# Mutating an antibody Fv against a HicB domain protein

The starting design was an antibody Fv, with its heavy and light variable domains set against a HicB domain-containing protein from Lactobacillaceae.

Target sequence: MANDQKDKRFLLRLDQALYDRLALEANRANQSVNMYIVSLLSENHGTKSFENRQIIGQTVSGADVNMDNGLVLVSGIYYRYLINDNSEVDDKAKYAVIEANGNILTLQKI

Starting design: VH: QVQLVQSGAEVKKPGASVKVSCKASGYTFDILAVHWVRQAPGQGLEWMGRIMPEQGQTKYAPRLQDRVTMTRDTSTSTVYMELSSLRSEDTAVYYCARPGATPSPEGDDNDYWGQGTTVTVSS VL: DVVMTQSPLSLPVTLGQPASISCKSSQSLQNSNGENFLNWFQQRPGQSPRRLIYKASNRLSGVPDRFSGSGSGTDFTLKISRVEAEDVGVYYCMQSRKYPFTFGQGTRLEIK

The two are predicted to dock like this:
Amino acid sequence: MANDQKDKRFLLRLDQALYDRLALEANRANQSVNMYIVSLLSENHGTKSFENRQIIGQTVSGADVNMDNGLVLVSGIYYRYLINDNSEVDDKAKYAVIEANGNILTLQKI
Amino acid sequence: QVQLVQSGAEVKKPGASVKVSCKASGYTFDILAVHWVRQAPGQGLEWMGRIMPEQGQTKYAPRLQDRVTMTRDTSTSTVYMELSSLRSEDTAVYYCARPGATPSPEGDDNDYWGQGTTVTVSS
Amino acid sequence: DVVMTQSPLSLPVTLGQPASISCKSSQSLQNSNGENFLNWFQQRPGQSPRRLIYKASNRLSGVPDRFSGSGSGTDFTLKISRVEAEDVGVYYCMQSRKYPFTFGQGTRLEIK
């Protein structure tokens, strides 16, 4: 493949239900899951990433934070998290996503 | 093929400091938290704290909070644990560990542990 | 701090027989989603620890199915259905519900 150095590959961690929905939608569009995801990201490309446009302002339960590995589940996708004030996560509390930088979310207790 | 390789054994006097390194290969540090756990001779395990390598945010065990500092160097994929004002009870094997991402759509990611670094504090 | 208490602390077992290790916590390890943040680790002689079980009952990839975890709230159990020679070592429970994360004192498993 003469110019495949332009392709970037990375690991995307998805909740199973979200993956199944994307796979179904991709099949309906007669596309691979990869092509379908790329098409969605391309349609929403602007001055901010597709993830930023959909995730900033979302509410996350503290119960969806895993303090051991540093992941949080938001709308079927696992992200790395930071707590804005570095407080310990309260699993009974709600958090707003106030910033997204790549796959790292900054969470603020509401 | 993730590996965590720690720096070599250290012998220190009471009151000194020690800085142990943990170099990761096979993944980037912006993925998962890195923890430090120590084990005194013949004893159990004690959690010391963890660092989120990408931003360097830390949480420390309260017993050690005044003496422990965890840092990272993302350009070398290395995290560090520094323990100051060493005492004889700090004699231990010090481990770094990176928990896996579980669950994951590709199946569970593995946990990885460094080989351990022996720190001996002798008067 | 959440105190983790293991029993027994010493566990001699005949090869091929079952083994059971209890772990009790001073506070509930269950979050509001009903998940129990209890982990089991194995440390073979001269080696680094290895996680076997997360969230009370989930085996990590590569852990033999003779290992199983159960329990909820404050009472947890690790079982080995048939002990093999390679299972010799010290087993620790650890809670990851609240900082600081804390370990039990360990259970030394030996072959009689």
């Amino acid at each position: 493949m003469a110019n495949d150095q332009k392709d970037k590959r990375f690991l995307l961690r998805l909740d199973q239900a979200l993956y199944d929905r994307l796979a179904l939608e991709a099949n309906r569009a007669n596309q691979s899951v990869n092509m379908y995801i790329v098409s969605l990201l391309s349609e929403n490309h602007g001055t901010k990433s597709f993830e930023n446009r959909q995730i900033i302002g979302q509410t996350v339960s503290g119960a969806d934070v895993n303090m051991d590995n540093g992941l949080v589940l938001v709308s079927g996708i696992y992200y790395r998290y930071l707590i804005n004030d570095n407080s310990e996560v309260d699993d009974k509390a709600k958090y707003a996503v106030i910033e997204a930088n790549g796959n790292i979310l900054t969470l603020q207790k509401i | 093929q993730v590996q965590l390789v720690q720096s070599g054994a250290e012998v220190k006097k009471p009151g000194a400091s020690v800085k142990v390194s943990c170099k990761a290969s096979g993944y980037t540090f912006d993925i998962l938290a890195v923890h430090w756990v120590r084990q005194a001779p013949g004893q159990g395990l004690e959690w010391m704290g963890r660092i989120m390598p990408e931003q360097g945010q830390t949480k420390y065990a309260p017993r050690l909070q005044d003496r422990v500092t965890m840092t990272r160097d993302t350009s070398t994929s290395t995290v560090y644990m520094e323990l100051s004002s060493l005492r004889s009870e700090d004699t231990a094997v010090y481990y770094c560990a990176r928990p896996g991402a579980t669950p994951s759509p590709e199946g569970d990611d593995n946990d990885y542990w460094g080989q351990g670094t022996t720190v001996t504090v002798s008067s | 701090d959440v105190v983790m208490t293991q029993s027994p602390l010493s566990l001699p077992v005949t090869l091929g027989q079952p083994a059971s290790i209890s772990c009790k916590s001073s506070q509930s390890l269950q979050n509001s989603n009903g998940e129990n943040f209890l982990n089991w680790f194995q440390q073979r002689p001269g080696q680094s620890p290895r996680r076997l079980i997360y969230k009370a009952s989930n085996r990590l990839s590569g852990v033999p199915d003779r290992f199983s975890g159960s329990g909820s709230g404050t009472d947890f159990t690790l079982k080995i259905s048939r002990v093999e020679a390679e299972d010799v070592g010290v087993y620790y429970c650890m809670q990851s519900r609240k900082y600081p994360f804390t370990f039990g004192q360990g259970t030394r498993l030996e072959i009689k």

Residues are numbered sequentially along each chain, without an antibody numbering scheme. All the structures and changes in binding described here were predicted, and none was measured.

The Fv sat over the target loop running from V65 to N69, where heavy H35 and light R51 met the acidic D68. Heavy CDR-H2 lay along the target's strand residues Y81 to I83 and reached N86. On the light side, CDR-L1 and CDR-L3 faced more of the target's acids: D64, E88 and D91.

Each candidate was made from the best design so far, called the parent sequence, and compared with it.

## Heavy Q57Y

Heavy Q57Y, in CDR-H2, ranked lower than the starting design and was dropped. The glutamine had rested against target L82 and N86 while hydrogen bonding to the backbone of I83. Tyrosine kept the packing but bonded to N86 instead, which suggests that the link to the strand backbone was the more useful one.

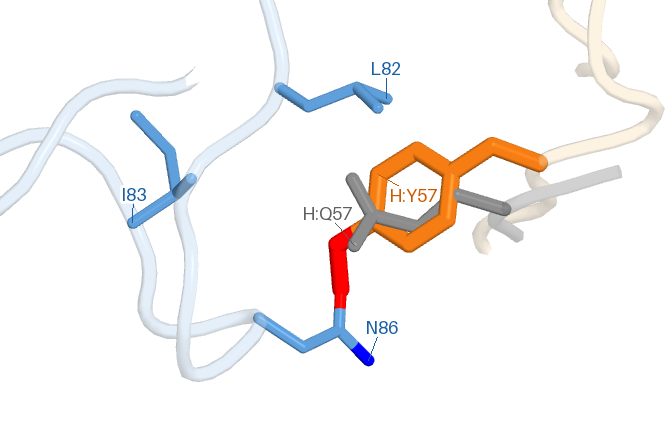
Heavy Q57Y, with the old side chain in gray, the new one in orange and target L82, I83 and N86 in blue. Dashes in these pictures mark polar contacts in a single prediction; the text goes by what most predictions agree on, which may be fewer bonds.

## Heavy P99R

With heavy P99R in CDR-H3, the candidate scored above the starting design and became the parent sequence. Like proline, arginine lay against target D68 and N69, but it added a salt bridge to D68. Heavy A33 and G100 lost backbone hydrogen bonds to target N69, while heavy L32 gained contact with target R80 and light N33 bonded to the backbone of target A63. Pairing a positive charge with the acidic loop probably outweighed the losses.

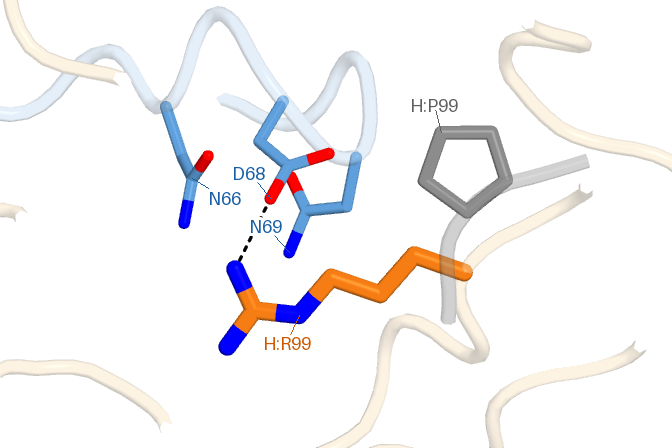
Heavy P99R beside target N66, D68 and N69.

## Light F37Y

Light F37Y, in CDR-L1, ranked about level with the parent sequence and was not adopted. Phenylalanine had only grazed target N66, and tyrosine, longer by a hydroxyl, settled against it. The closer contact brought no clear advantage.

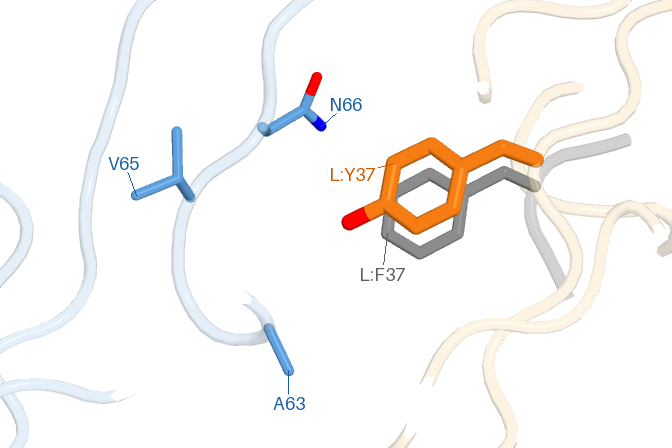
Light F37Y near target A63, V65 and N66.

## Heavy Q55M, A101N, P103F and D109K

This candidate combined heavy Q55M in CDR-H2 with heavy A101N, P103F and D109K in CDR-H3. It scored below the parent sequence and was set aside.

Methionine kept glutamine's contacts with target L82 and I104. Phenylalanine reached target L71 and Y78, where the parent's proline had no lasting contact. Position 101 traded a glancing touch on target R13 for one on N30, and neither residue at 109 engaged steadily. The pose also shifted, so the added hydrophobic packing may have come at a cost elsewhere, but no single mutation could be blamed.

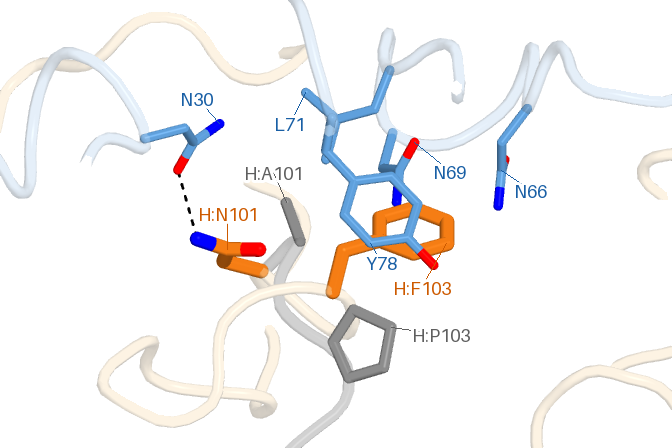
Heavy P103F and A101N with target N30, L71 and Y78, the old binder overlaid on the new pose.

## Heavy R99Q and G107D

Heavy R99Q and G107D, both in CDR-H3, ranked far lower and were discarded. Glutamine still touched target D68 but gave up the salt bridge and the packing on N69. Light N31 also lost its bond to target A63, although heavy A33 regained its bond to target N69. Position 107 had no stable partner before or after. The missing charge pair was a likely cause, though adding an aspartate against an acidic site may also have hurt.

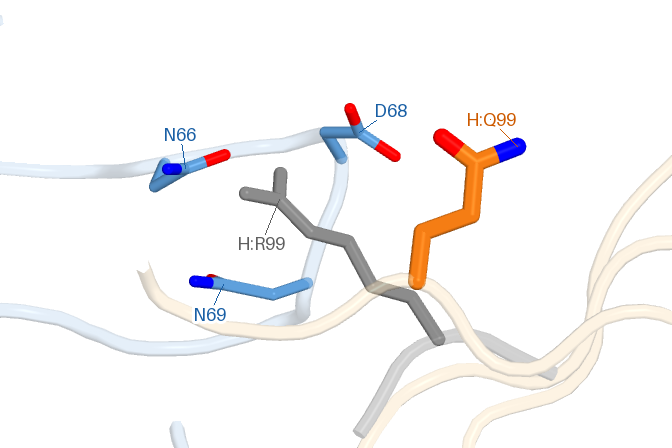
Heavy R99Q beside target N66, D68 and N69.

## Heavy E54N with light K55S, R97V and K98W

Heavy E54N in CDR-H2 came with light K55S in CDR-L2 and light R97V and K98W in CDR-L3. The candidate scored far below the parent sequence, which stayed in place.

Heavy E54 had formed a salt bridge with target R80 and leaned on I104, whereas asparagine only brushed L82. Valine lost light R97's salt bridge to target D91, and the lysines' faint contacts vanished too. The pose moved, with packing lost on target L71, Y81 and L82. Removing complementary charges from both chains plausibly contributed, though the effects could not be separated.

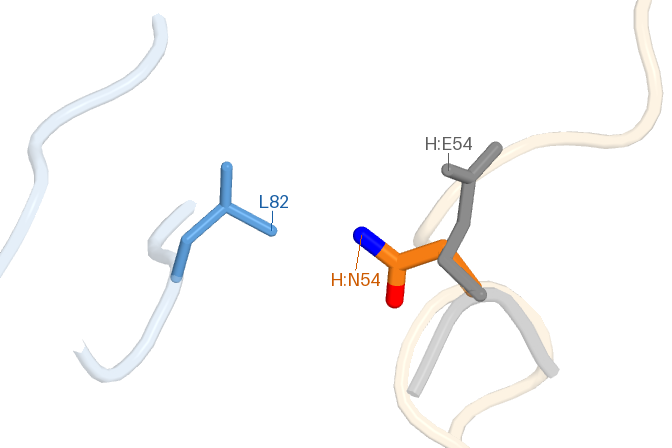
Heavy E54N near target L82, with the old binder overlaid on the new pose.

## Heavy M52F and P105A

Pairing heavy M52F in CDR-H2 with heavy P105A in CDR-H3 gave a candidate that ranked higher, and both were carried forward. Phenylalanine kept methionine's contacts with target G70 and Y81 and extended to L82. A flat ring can fit well over glycine and beside another aromatic residue.

Proline had skimmed target Q16 and Y19. Alanine, which frees the backbone NH, lay against Q16 and made a backbone-to-backbone hydrogen bond with it. Heavy A33 also recovered its bond to target N69. From this candidate alone, either mutation could have been responsible.

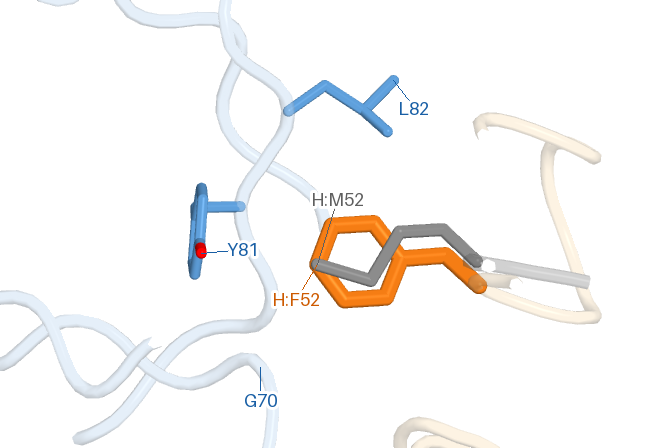
Heavy M52F with target G70, Y81 and L82.

## Heavy F52L and Q55F

The CDR-H2 mutations heavy F52L and Q55F scored below the parent sequence and were not kept. Leucine scarcely reached target G70, Y81 and L82, which the ring had covered, and heavy A33 lost its bond to target N69. Phenylalanine at 55 met the same target L82 and I104 as glutamine had. A ring there apparently could not make up for looser packing at 52.

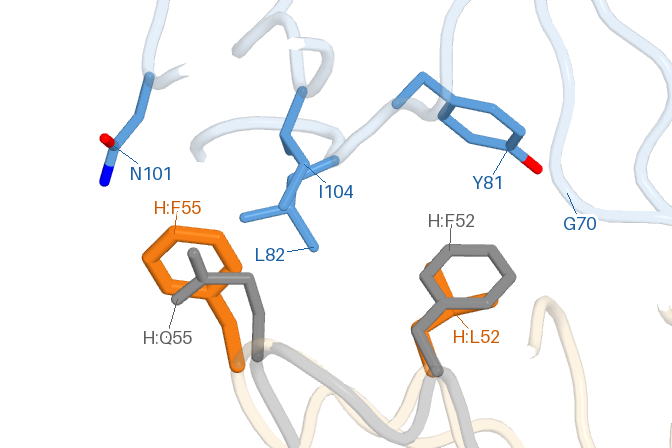
Heavy F52L and Q55F among target G70, Y81, L82 and I104.

## Heavy A105P

Restoring the CDR-H3 proline with heavy A105P left the ranking about unchanged, so alanine stayed. The contacts with target Q16 gave way to packing on Y19, and heavy D30 picked up target L11. Since position 105 accepted either residue, the earlier paired gain most likely came from heavy M52F.

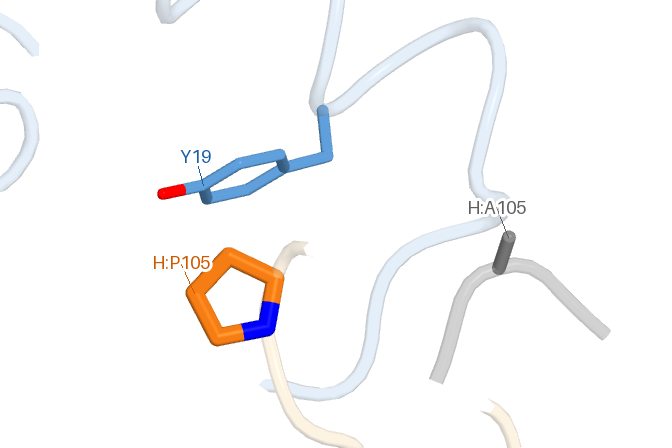
Heavy A105P near target Y19, with the old binder overlaid on the new pose.

## Light Y99E

Light Y99E, in CDR-L3, ranked lower, and tyrosine was retained. Its ring had rested on target M67 and E88. Glutamate preserved the M67 contact and the backbone hydrogen bond to E88, but replaced the packing on E88 with a nearby negative charge. Repulsion and lost ring surface probably both mattered.

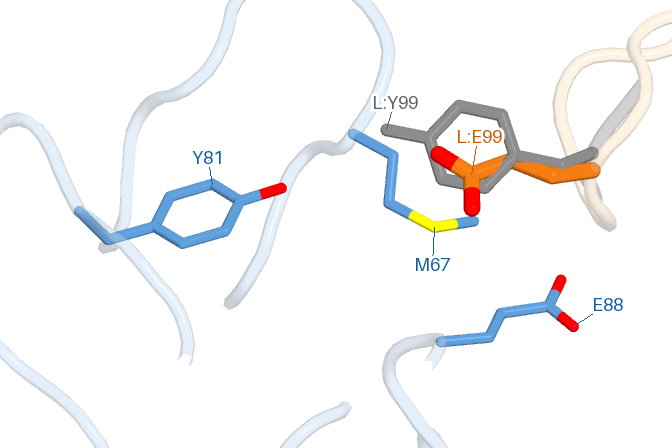
Light Y99E beside target M67, Y81 and E88.

## Heavy S104T and D108E with light F37Y and R97Y

Heavy S104T and D108E in CDR-H3 were combined with light F37Y in CDR-L1 and light R97Y in CDR-L3. This candidate scored above the parent sequence and replaced it.

At light 97, tyrosine exchanged the salt bridge to target D91 for a hydrogen bond and packing against the same residue. Light Y37 again drew close to target N66. Heavy 104 lost a marginal touch on target L14, while the longer heavy E108 just reached target N66 and N69. The tyrosines made the clearest new contacts, but F37Y alone had been neutral earlier, and the gain belonged to the set.

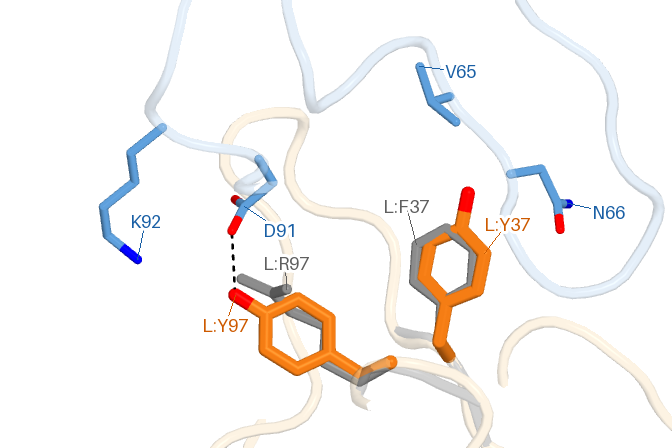
Light R97Y and F37Y with target V65, N66, D91 and K92, the old binder overlaid on the new pose.

## Heavy D30T, F52M and T104S with light Y97R

Heavy D30T in CDR-H1 accompanied three reversions: heavy F52M, heavy T104S and light Y97R. Together they ranked far lower and were rejected.

Methionine touched target G70 and Y81, just as phenylalanine did in this parent sequence. Arginine restored the salt bridge to target D91 in place of tyrosine's hydrogen bond and packing. Heavy 30 and 104 had no consistent contact either way. Losing both rings may have loosened the fit, but the contacts did not explain so large a drop.

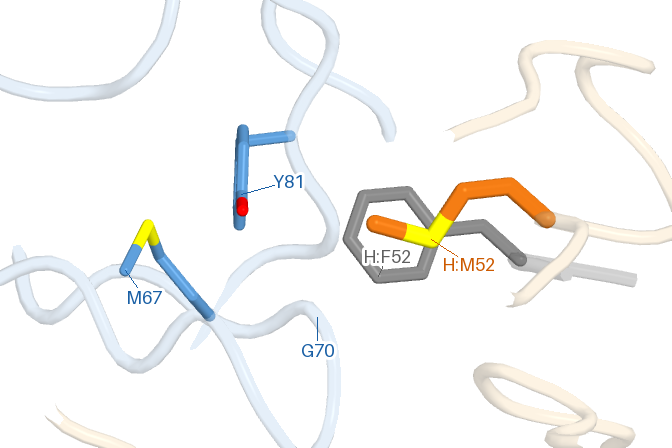
Heavy F52M with target M67, G70 and Y81.

## Heavy F52R

On its own, heavy F52R scored far below the parent sequence, so phenylalanine remained. Arginine lay against target Y81 and hydrogen bonded to it, but no longer covered G70. A new salt bridge between heavy D30 and target R13 did not compensate. This spot seemed to suit a broad nonpolar face better than a flexible, charged side chain that is costly to bury.

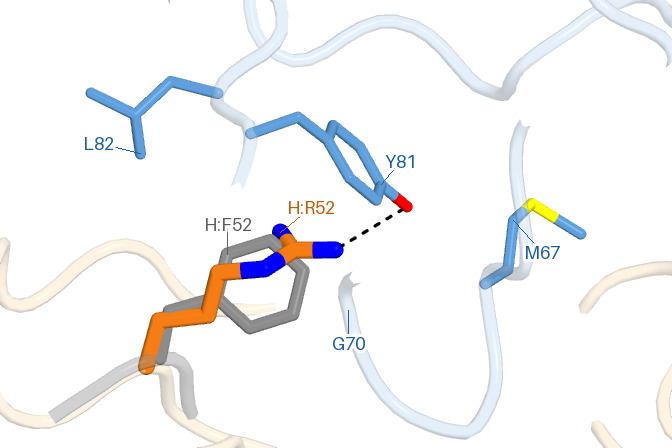
Heavy F52R near target G70, Y81 and L82, with the old binder overlaid on the new pose.

## Heavy Y27F

Heavy Y27F, in CDR-H1, roughly tied with the parent sequence and was not taken up. Neither ring held a contact with the target, consistent with the hydroxyl mattering little to the interface.

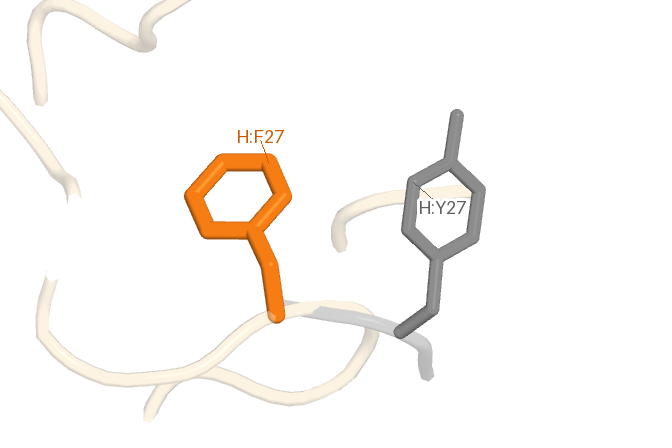
Heavy Y27F, with the old binder overlaid on the new pose and no target residue near enough to draw.

## Light N31A and S96K

Light N31A in CDR-L1 and light S96K in CDR-L3 ranked far lower as a pair, leaving the parent sequence unchanged. Alanine stayed against target D91 but could not make asparagine's hydrogen bond to the backbone of target A63. Lysine kept serine's contact with target D68 and added a bond to N66.

The pose shifted, however, and CDR-L1 lost more: a bond from light S32 to target D91, the bond from light N33 to target D64, and light Y37's packing on target N66. Either the missing amide or the bulky lysine could have upset this network.

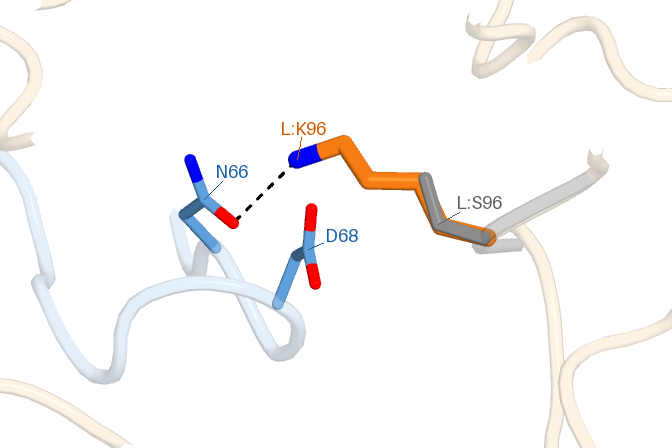
Light S96K beside target N66 and D68, with the old binder overlaid on the new pose.

## The final design

The best design was the candidate that added heavy S104T and D108E and light F37Y and R97Y to the earlier heavy P99R, M52F and P105A. It ranked far higher than the starting design, and its interface was predicted with confidence.

Final design: VH: QVQLVQSGAEVKKPGASVKVSCKASGYTFDILAVHWVRQAPGQGLEWMGRIFPEQGQTKYAPRLQDRVTMTRDTSTSTVYMELSSLRSEDTAVYYCARRGATPTAEGEDNDYWGQGTTVTVSS VL: DVVMTQSPLSLPVTLGQPASISCKSSQSLQNSNGENYLNWFQQRPGQSPRRLIYKASNRLSGVPDRFSGSGSGTDFTLKISRVEAEDVGVYYCMQSYKYPFTFGQGTRLEIK

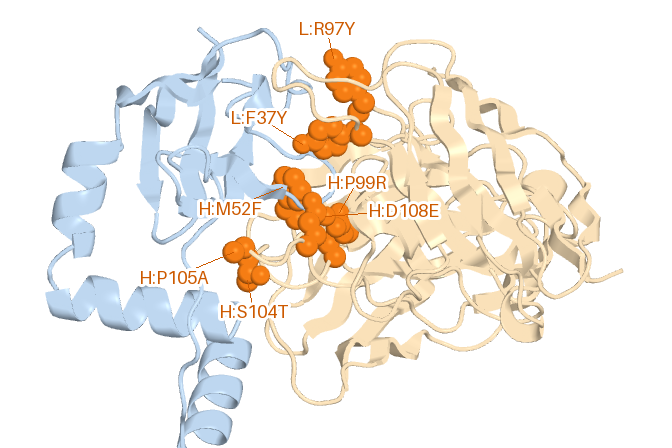
The final complex, with the target in pale blue, the binder in pale orange and side chains that differ from the start as orange spheres.

## What this target wants from a binder

The predictions favored arginine at heavy 99, joining heavy H35 and light R51 around target D68. At heavy 52 they favored phenylalanine over target G70 and Y81. Arginine did much worse there, and candidates carrying leucine or methionine alongside other mutations also fell behind. Glutamine at heavy 57 suited the backbone of target I83, and tyrosine at light 99 suited target M67 and E88.

With less certainty, because the support came from combined mutations, they favored glutamate at heavy 54 opposite target R80, and tyrosines at light 97 and 37 against target D91 and N66. The same held for the small polar residues at light 31 to 33, which bonded to target A63, D64 and D91.

The predictions argued against placing an acid beside target E88, removing salt bridges without a replacement contact, and giving up side-chain hydrogen bonds to the backbone of target I83 or A63. Every candidate that shifted the pose ranked lower, even though each made new contacts.